Side-chain swaps in a minibinder against an archaeal DUF5679 protein

The target was a DUF5679 domain-containing protein from Archaea.

Target sequence: MPTARCMKCRTQVEIKDPEEVILKNGLKSLKGVCPNCGTKVSRILGKASEEEIKAKQAEQESEEKEAA

Starting binder sequence: SLNNEQYKAINGIVMAATAIVYIKFDKGMSSDEIARSAVRLVKREGAKMGMERIAFDSFIEILKDQMGDKVDDVIREARKYFQ

In silico complex, binder last:
Amino acid sequence: MPTARCMKCRTQVEIKDPEEVILKNGLKSLKGVCPNCGTKVSRILGKASEEEIKAKQAEQESEEKEAA
Amino acid sequence: SLNNEQYKAINGIVMAATAIVYIKFDKGMSSDEIARSAVRLVKREGAKMGMERIAFDSFIEILKDQMGDKVDDVIREARKYFQ
């Protein structure tokens, strides 16, 4: 069961609605919310694969264009 | 390449630095003081593993994701101190 620290509850909690996210520096994280209070939580999992990094870079370029 | 122990250590550093921001932000401390405290921890602990930059970049991204726009001034100050 993946857990992360909830900064509001000040304890490790089970991550609700987990989603894998690739950080700009190539690390993979698991993010979600605290099941007790709904505060955003996350946990660094490890290094993302080259395929995951390339997919994130393509998404990031599209998002930057749409945000402009 | 990083091993599992290094990823756990980076996660620990990032969570400790983020906790510093939560606590000091809640106390109404200045963005400068908050940034100094968080960056000092990230640099010291990251340097022990030779991973100062990766720990800092991870901290900034996770901090912004968790706290949103309200920490933009903290992030700006943190980048100055990290250099």
């Amino acid at each position: 069961m993946p857990t992360a620290r909830c900064m509001k509850c000040r304890t490790q909690v089970e991550i609700k609605d987990p989603e894998e996210v690739i950080l700009k520096n190539g690390l993979k994280s698991l993010k979600g919310v605290c099941p007790n209070c709904g505060t955003k939580v996350s946990r660094i999992l490890g290094k993302a694969s080259e395929e995951e990094i390339k997919a994130k870079q393509a998404e990031q370029e599209s998002e930057e264009k749409e945000a402009a | 390449s990083l091993n599992n122990e290094q990823y756990k250590a980076i996660n620990g550093i990032v969570m400790a630095a983020t906790a510093i921001v939560y606590i000091k932000f809640d106390k109404g401390m200045s963005s400068d003081e908050i940034a100094r405290s968080a960056v000092r921890l990230v640099k010291r602990e990251g340097a022990k593993m030779g991973m100062e930059r990766i720990a800092f970049d991870s901290f900034i991204e996770i901090l912004k994701d968790q706290m949103g726009d309200k920490v933009d001034d903290v992030i700006r100050e943190a980048r100055k101190y990290f250099q």

Every structure and binding outcome described here came from computational prediction, and none was measured.

The first variant made the swap N11Q in helix 1 of the binder. The asparagine had rested against target I44 and hydrogen-bonded to its backbone. Predicted binding was weaker than for the starting design, which remained the baseline. The glutamine lay against target R43 without that hydrogen bond, and binder I62 also lost touch with target I44. Glutamine carries the same amide on a longer chain, so it probably overshot a backbone partner that asparagine reached neatly.

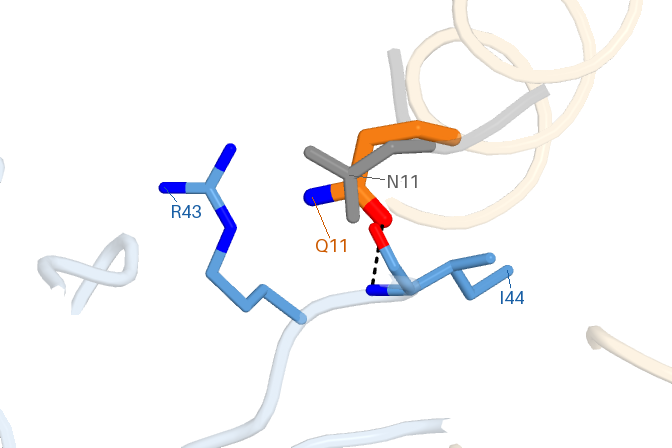
N11Q beside target R43 and I44, with the old side chain in gray, the new one in orange and target residues in blue. These views use one predicted model apiece and draw its polar contacts as dashes; the text follows the consensus of the predictions, so the two can differ.

N11Y+E61K changed the same asparagine along with a helix 3 glutamate, which had contacted target L23 and K24 and hydrogen-bonded to the K24 backbone. The pair weakened predicted binding. The binder settled in a different pose, with Y11 against target M7 and V41 and bonded to the backbone of target S42, while K61 met target R5. Both original backbone bonds were gone, which may explain the shift, though neither swap could be blamed alone.

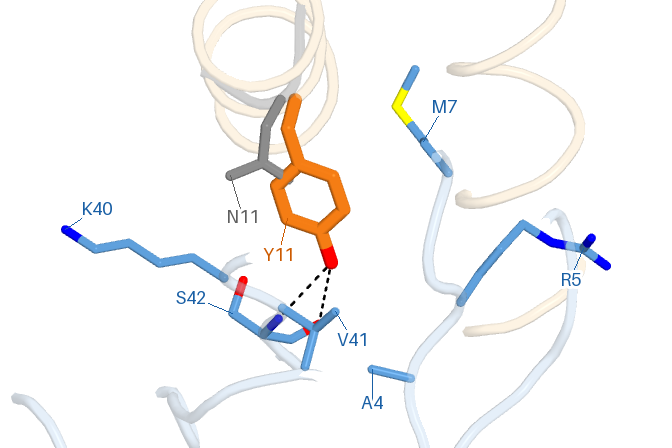
N11Y with the old binder laid onto the new pose, showing target A4, R5, M7 and K40 to S42.

Y7T+Y22V replaced two tyrosines in helix 1. Y7 had covered target L27, G46 and K47 and bonded to the K47 backbone, while Y22 had touched target M7. Binding was predicted to be weaker. T7 sat against target I44, L45 and G46, and V22 made no lasting contact. Short, branched side chains probably could not span the distances that the rings had covered.

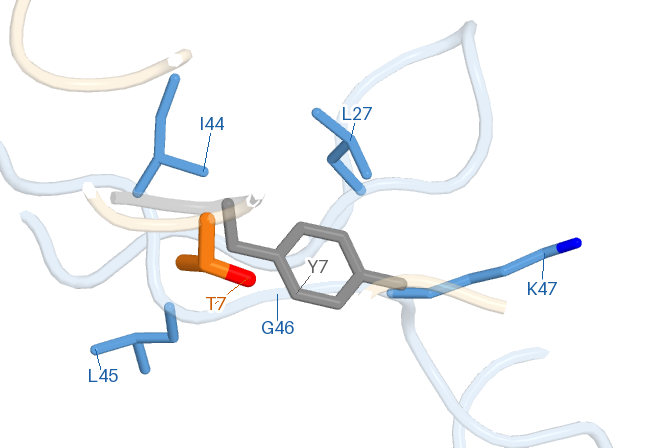
Y7T with target L27 and I44 to K47.

A19P put proline in helix 1, at an alanine that only grazed target M7. Predicted binding became much weaker. The proline just brushed target R5. Binder Y22 picked up target K8 and binder Q66 met target M7, but binder M15 and T18 both lost M7. Proline lacks the backbone NH that a helix needs, so it likely distorted the segment presenting those side chains.

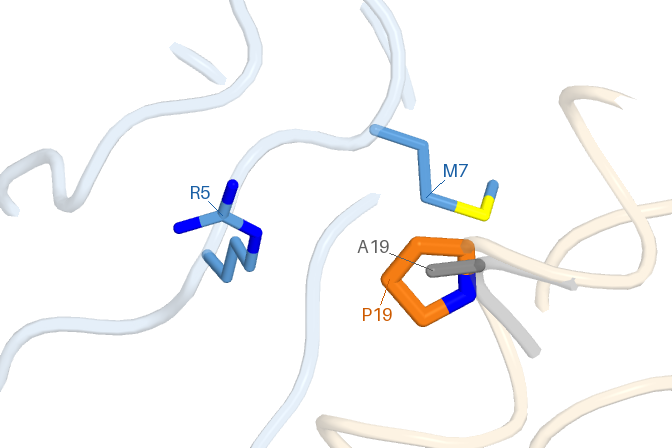
A19P near target R5 and M7.

In helix 3, S58Y replaced a serine that hydrogen-bonded to target N25, a loop residue. The result was far weaker predicted binding. The binder adopted another pose, in which Y58 lay against target M7. Tyrosine also has a hydroxyl, but holds it at the far end of a large ring, and the original arrangement probably had no room for it.

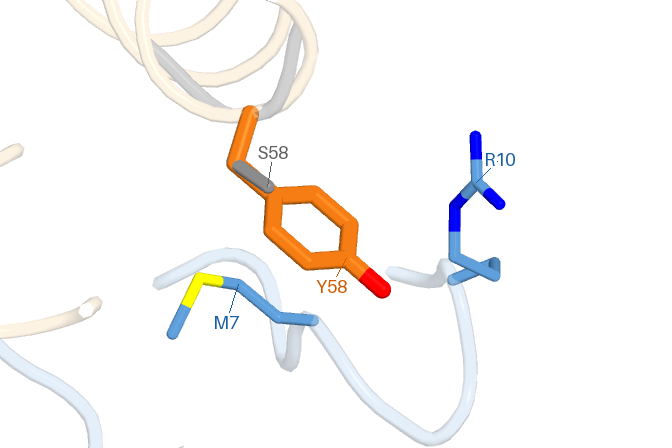
S58Y with the old binder laid onto the new pose, showing target M7 and R10.

A55I changed a helix 3 alanine that had no consistent contact with the target. Predicted binding was stronger, and this variant became the baseline. The isoleucine made no consistent contact either, so the interface did not explain the gain. The larger hydrophobic side chain may have improved packing within the binder and steadied the helix, but that was only a possibility.

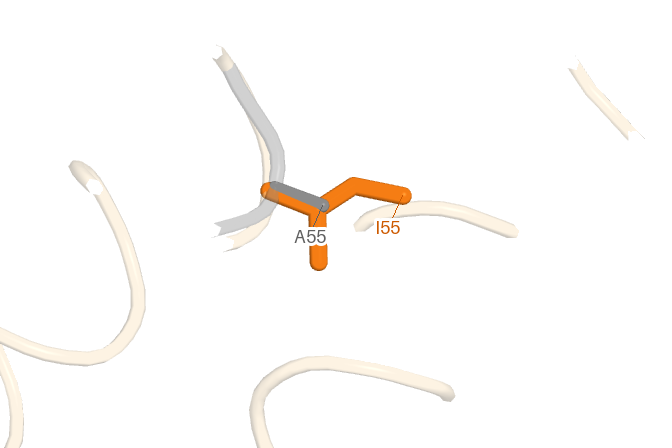
A55I, with no target residue close enough to be drawn.

E61V, made on the A55I baseline, removed the glutamate that lay along target L23 and K24 and bonded to the K24 backbone. This weakened predicted binding. Valine kept only the L23 contact. Nearby, binder I54 lost a backbone hydrogen bond to target N25, and binder I62 left target I44. Glutamate seemed to do two jobs here, with its carbon chain supplying surface and its carboxylate accepting a hydrogen bond, and valine could do only part of the first.

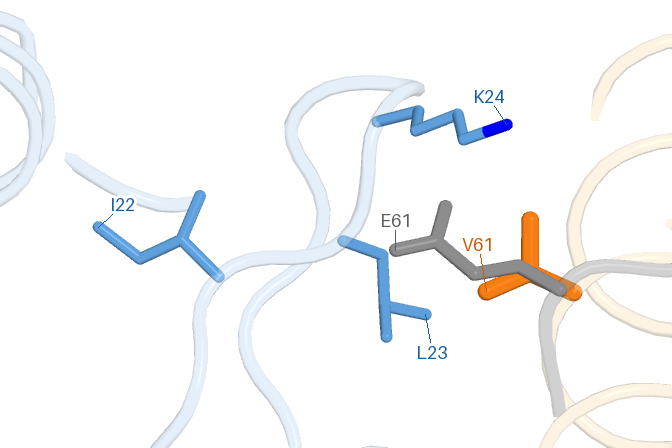
E61V beside target I22, L23 and K24.

M15Y+E61L altered that glutamate together with a helix 1 methionine that rested on target M7. Binding was predicted to be much weaker. Y15 touched target R5 and M7, and L61 spread over target L23, K24 and N25 without the hydrogen bond. Elsewhere, binder Y7 traded target K47 for I44, and binder V14 lost target I44. The extra hydrophobic contact at position 61 did not rescue the pair, although the share of the loss due to each swap was unknown.

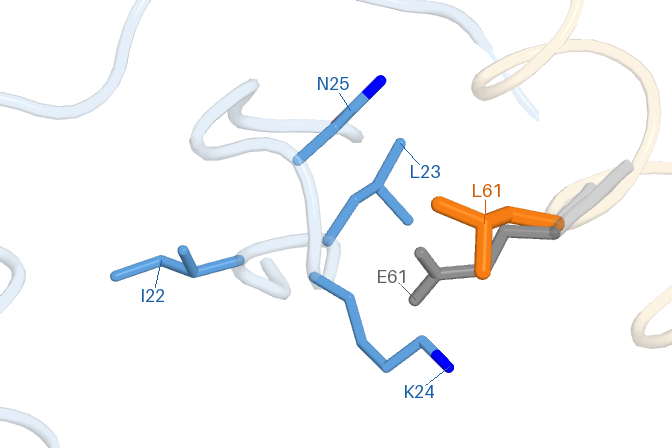
E61L beside target I22 to N25.

Y7R+T18D introduced two charges into helix 1. In the baseline, Y7 lay over target G46 and K47, and T18 touched target M7. Predicted binding weakened. R7 contacted target L45 and G46, D18 stayed against target M7, and binder Q66 lost its hydrogen bond to target S42. Either swap could have been costly, since arginine brought a positive charge to a lysine-bearing stretch and aspartate placed a carboxylate against a nonpolar side chain.

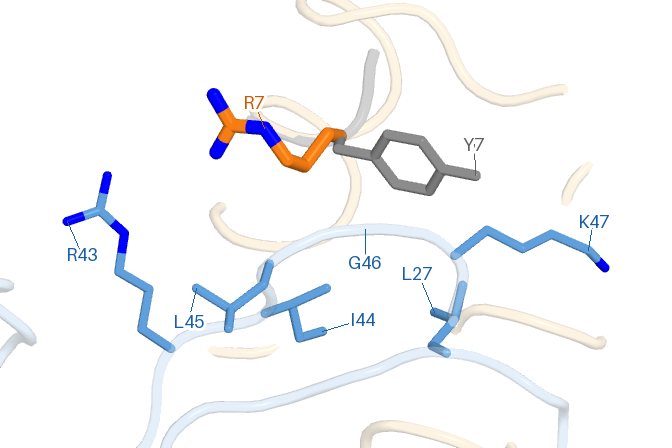
Y7R with target L27 and R43 to K47.

M15F+I23F placed phenylalanines at two helix 1 positions, where M15 had rested on target M7 and I23 had skimmed target R10. Predicted binding was essentially unchanged, and the baseline was kept. F15 reached target R5, C6 and M7, and F23 also met M7, but binder T18 lost its contact there. The rings may simply have redistributed the packing around that methionine. The variant also showed that a ring at position 15 could be tolerated, at least in this pairing.

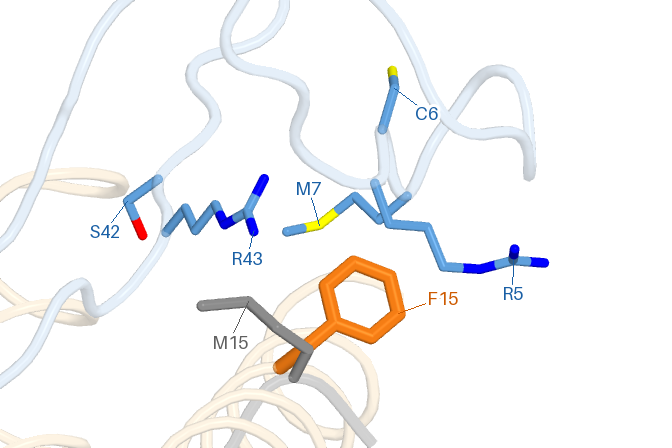
M15F with target R5, C6, M7, S42 and R43.

D57E lengthened a helix 3 aspartate that was only marginally in contact with target N25. The predicted binding stayed about level, and the swap was not kept. Glutamate was just as loosely associated with N25. With the same charge and no new partner, it apparently offered the target nothing different.

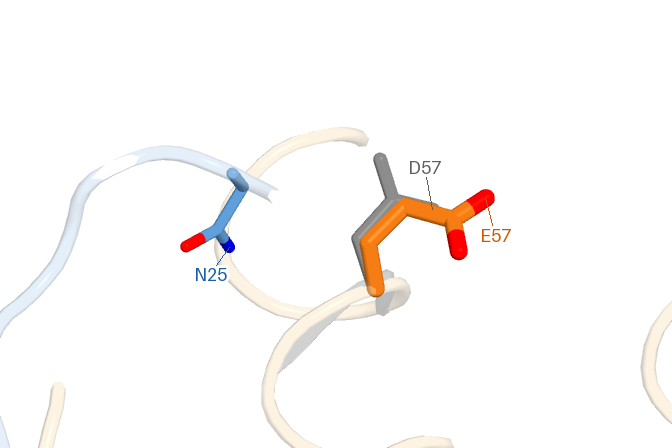
D57E near target N25.

I54L exchanged one hydrophobic isomer for another in helix 3. The isoleucine had leaned on target L27, with a backbone hydrogen bond to target N25. There was no real change in predicted binding, so isoleucine stayed. Leucine preserved both interactions and added some contact with N25. Either branching pattern seemed able to cover this patch.

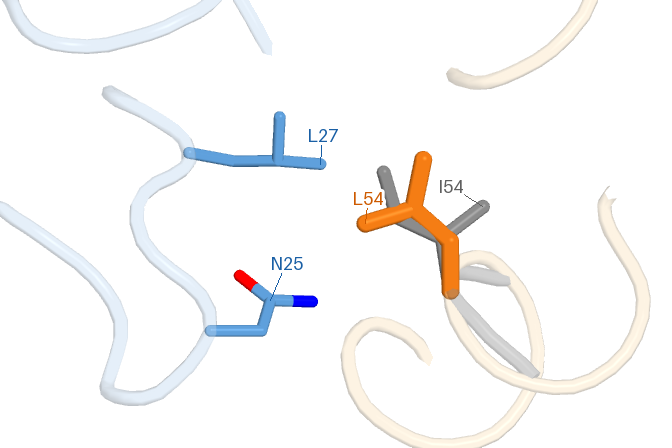
I54L beside target N25 and L27.

D65W replaced a helix 3 aspartate that formed a salt bridge with target K31 and a backbone hydrogen bond to target K40. Predicted binding held roughly steady, and the baseline stood. Tryptophan kept the backbone bond and lay across target K31, G32, K40 and V41, while binder Q66 gained contact with target V41 and a bond to the K40 backbone. Broad packing, including against the carbon chains of the lysines, plausibly compensated for the lost charge pair.

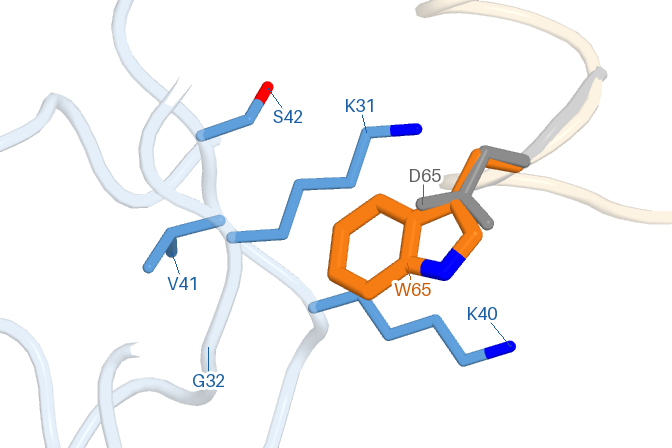
D65W with target K31, G32 and K40 to S42.

S58K returned to the serine that hydrogen-bonded to target N25. Predicted binding was far weaker. The binder again took a different pose, with K58 touching target M7 and bonding to its backbone. A flexible, charged side chain had now displaced the binder just as a rigid aromatic one had. This suggested that serine's small size, its short-range hydrogen bond, or both were needed to seat helix 3 against the loop.

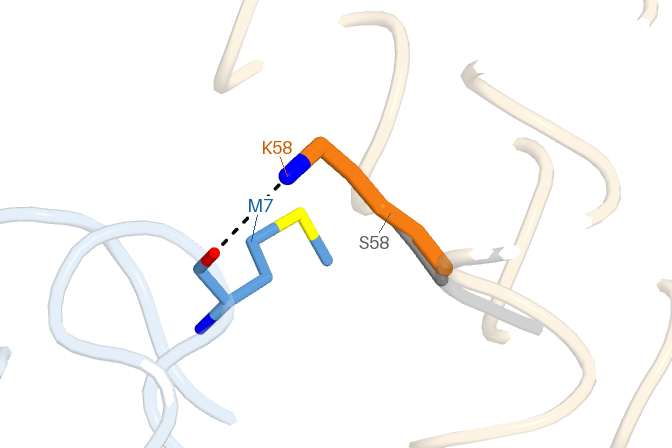
S58K with the old binder laid onto the new pose, showing target M7.

Y7Q+D65Q put glutamine in place of the tyrosine covering target G46 and K47 and of the aspartate paired with target K31. Binding was predicted to be weaker. Q7 touched only target G46. Q65 hydrogen-bonded to target S42, while binder Q66 lost both its own bond to S42 and its contact with target K40. Unlike tryptophan, glutamine gave up the salt bridge without adding broad packing. Every replacement of Y7 had also come with weaker predicted binding, though always alongside a second swap.

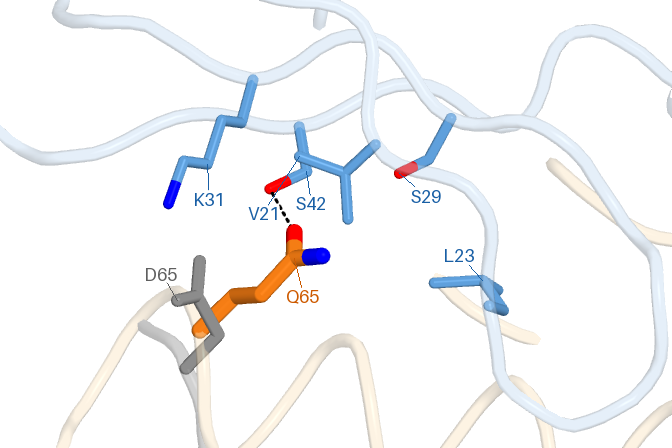
D65Q with target V21, L23, S29, K31 and S42.

M15R+E61K made two positions basic: the methionine on target M7 and the glutamate bonded to the backbone of target K24. Predicted binding fell to a much weaker level. R15 sat against target R5, bringing like charges together, and K61 retained only target L23. Binder D65 and Q66 both lost their interactions with target K40. Repulsion from a face rich in lysine and arginine was a likely contributor, together with the missing hydrogen bond at position 61.

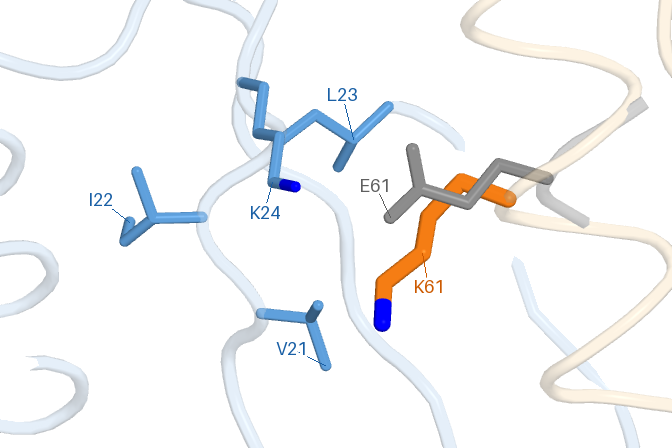
E61K beside target V21 to K24.

K8D+T18I changed two helix 1 residues, a lysine with no regular target contact and the threonine touching target M7. The pair strengthened predicted binding and became the baseline. D8 formed a salt bridge with target R43, I18 lay against target M7, and binder I62 gained contact with target L23. Reversing the charge near an arginine and giving a methionine a fully nonpolar neighbor both made chemical sense, but neither swap was tested alone, so the credit belonged to the pair.

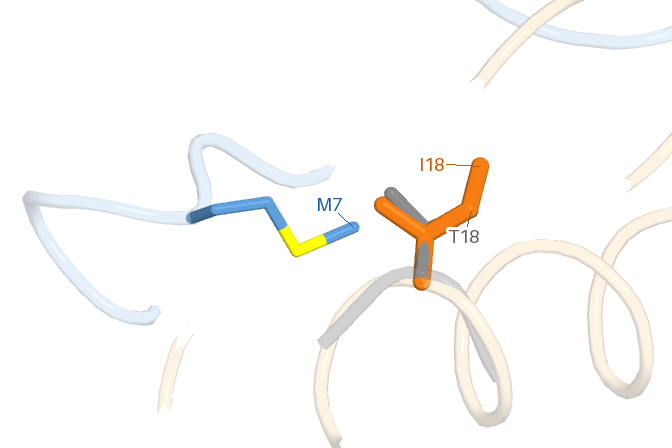
T18I beside target M7.

The best design overall carried K8D+T18I+A55I. Its predicted binding was much stronger than that of the starting design, and its interface was modelled with confidence.

Final binder sequence: SLNNEQYDAINGIVMAAIAIVYIKFDKGMSSDEIARSAVRLVKREGAKMGMERIIFDSFIEILKDQMGDKVDDVIREARKYFQ

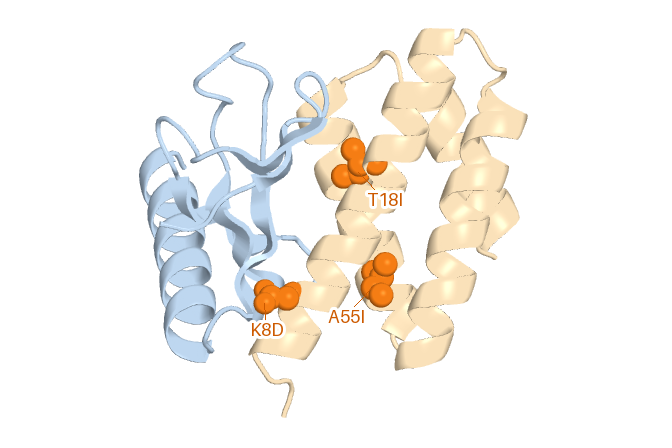
The final complex, with the target in pale blue, the binder in pale orange and the side chains that differ from the start as orange spheres.

Taken together, the predictions favored a binder that combined hydrophobic cover with precisely placed polar groups. On helix 1, they favored asparagine at position 11 to bond to the backbone of target I44, flanked by V14 on the same residue and, less certainly, tyrosine at position 7 over target G46 and K47. Target M7 was best served by largely nonpolar neighbors at binder positions 15, 18 and 22, and an aspartate at binder position 8 complemented target R43.

On helix 3, the predictions favored a small serine at position 58 for target N25 and a glutamate at position 61 for the backbone of target K24. Isoleucine or leucine at position 54 covered target L27, and isoleucine was preferred to alanine at position 55 despite making no steady target contact. Binder I62 and Q66, never swapped, held target L23 and I44 and target K40 and S42, respectively. Position 65 accepted either an acid paired with target K31 or a broad aromatic surface. The changes to avoid were proline within helix 1, large side chains at position 58, swaps that gave up the backbone hydrogen bonds made by N11 and E61, and added positive charge facing this already basic surface.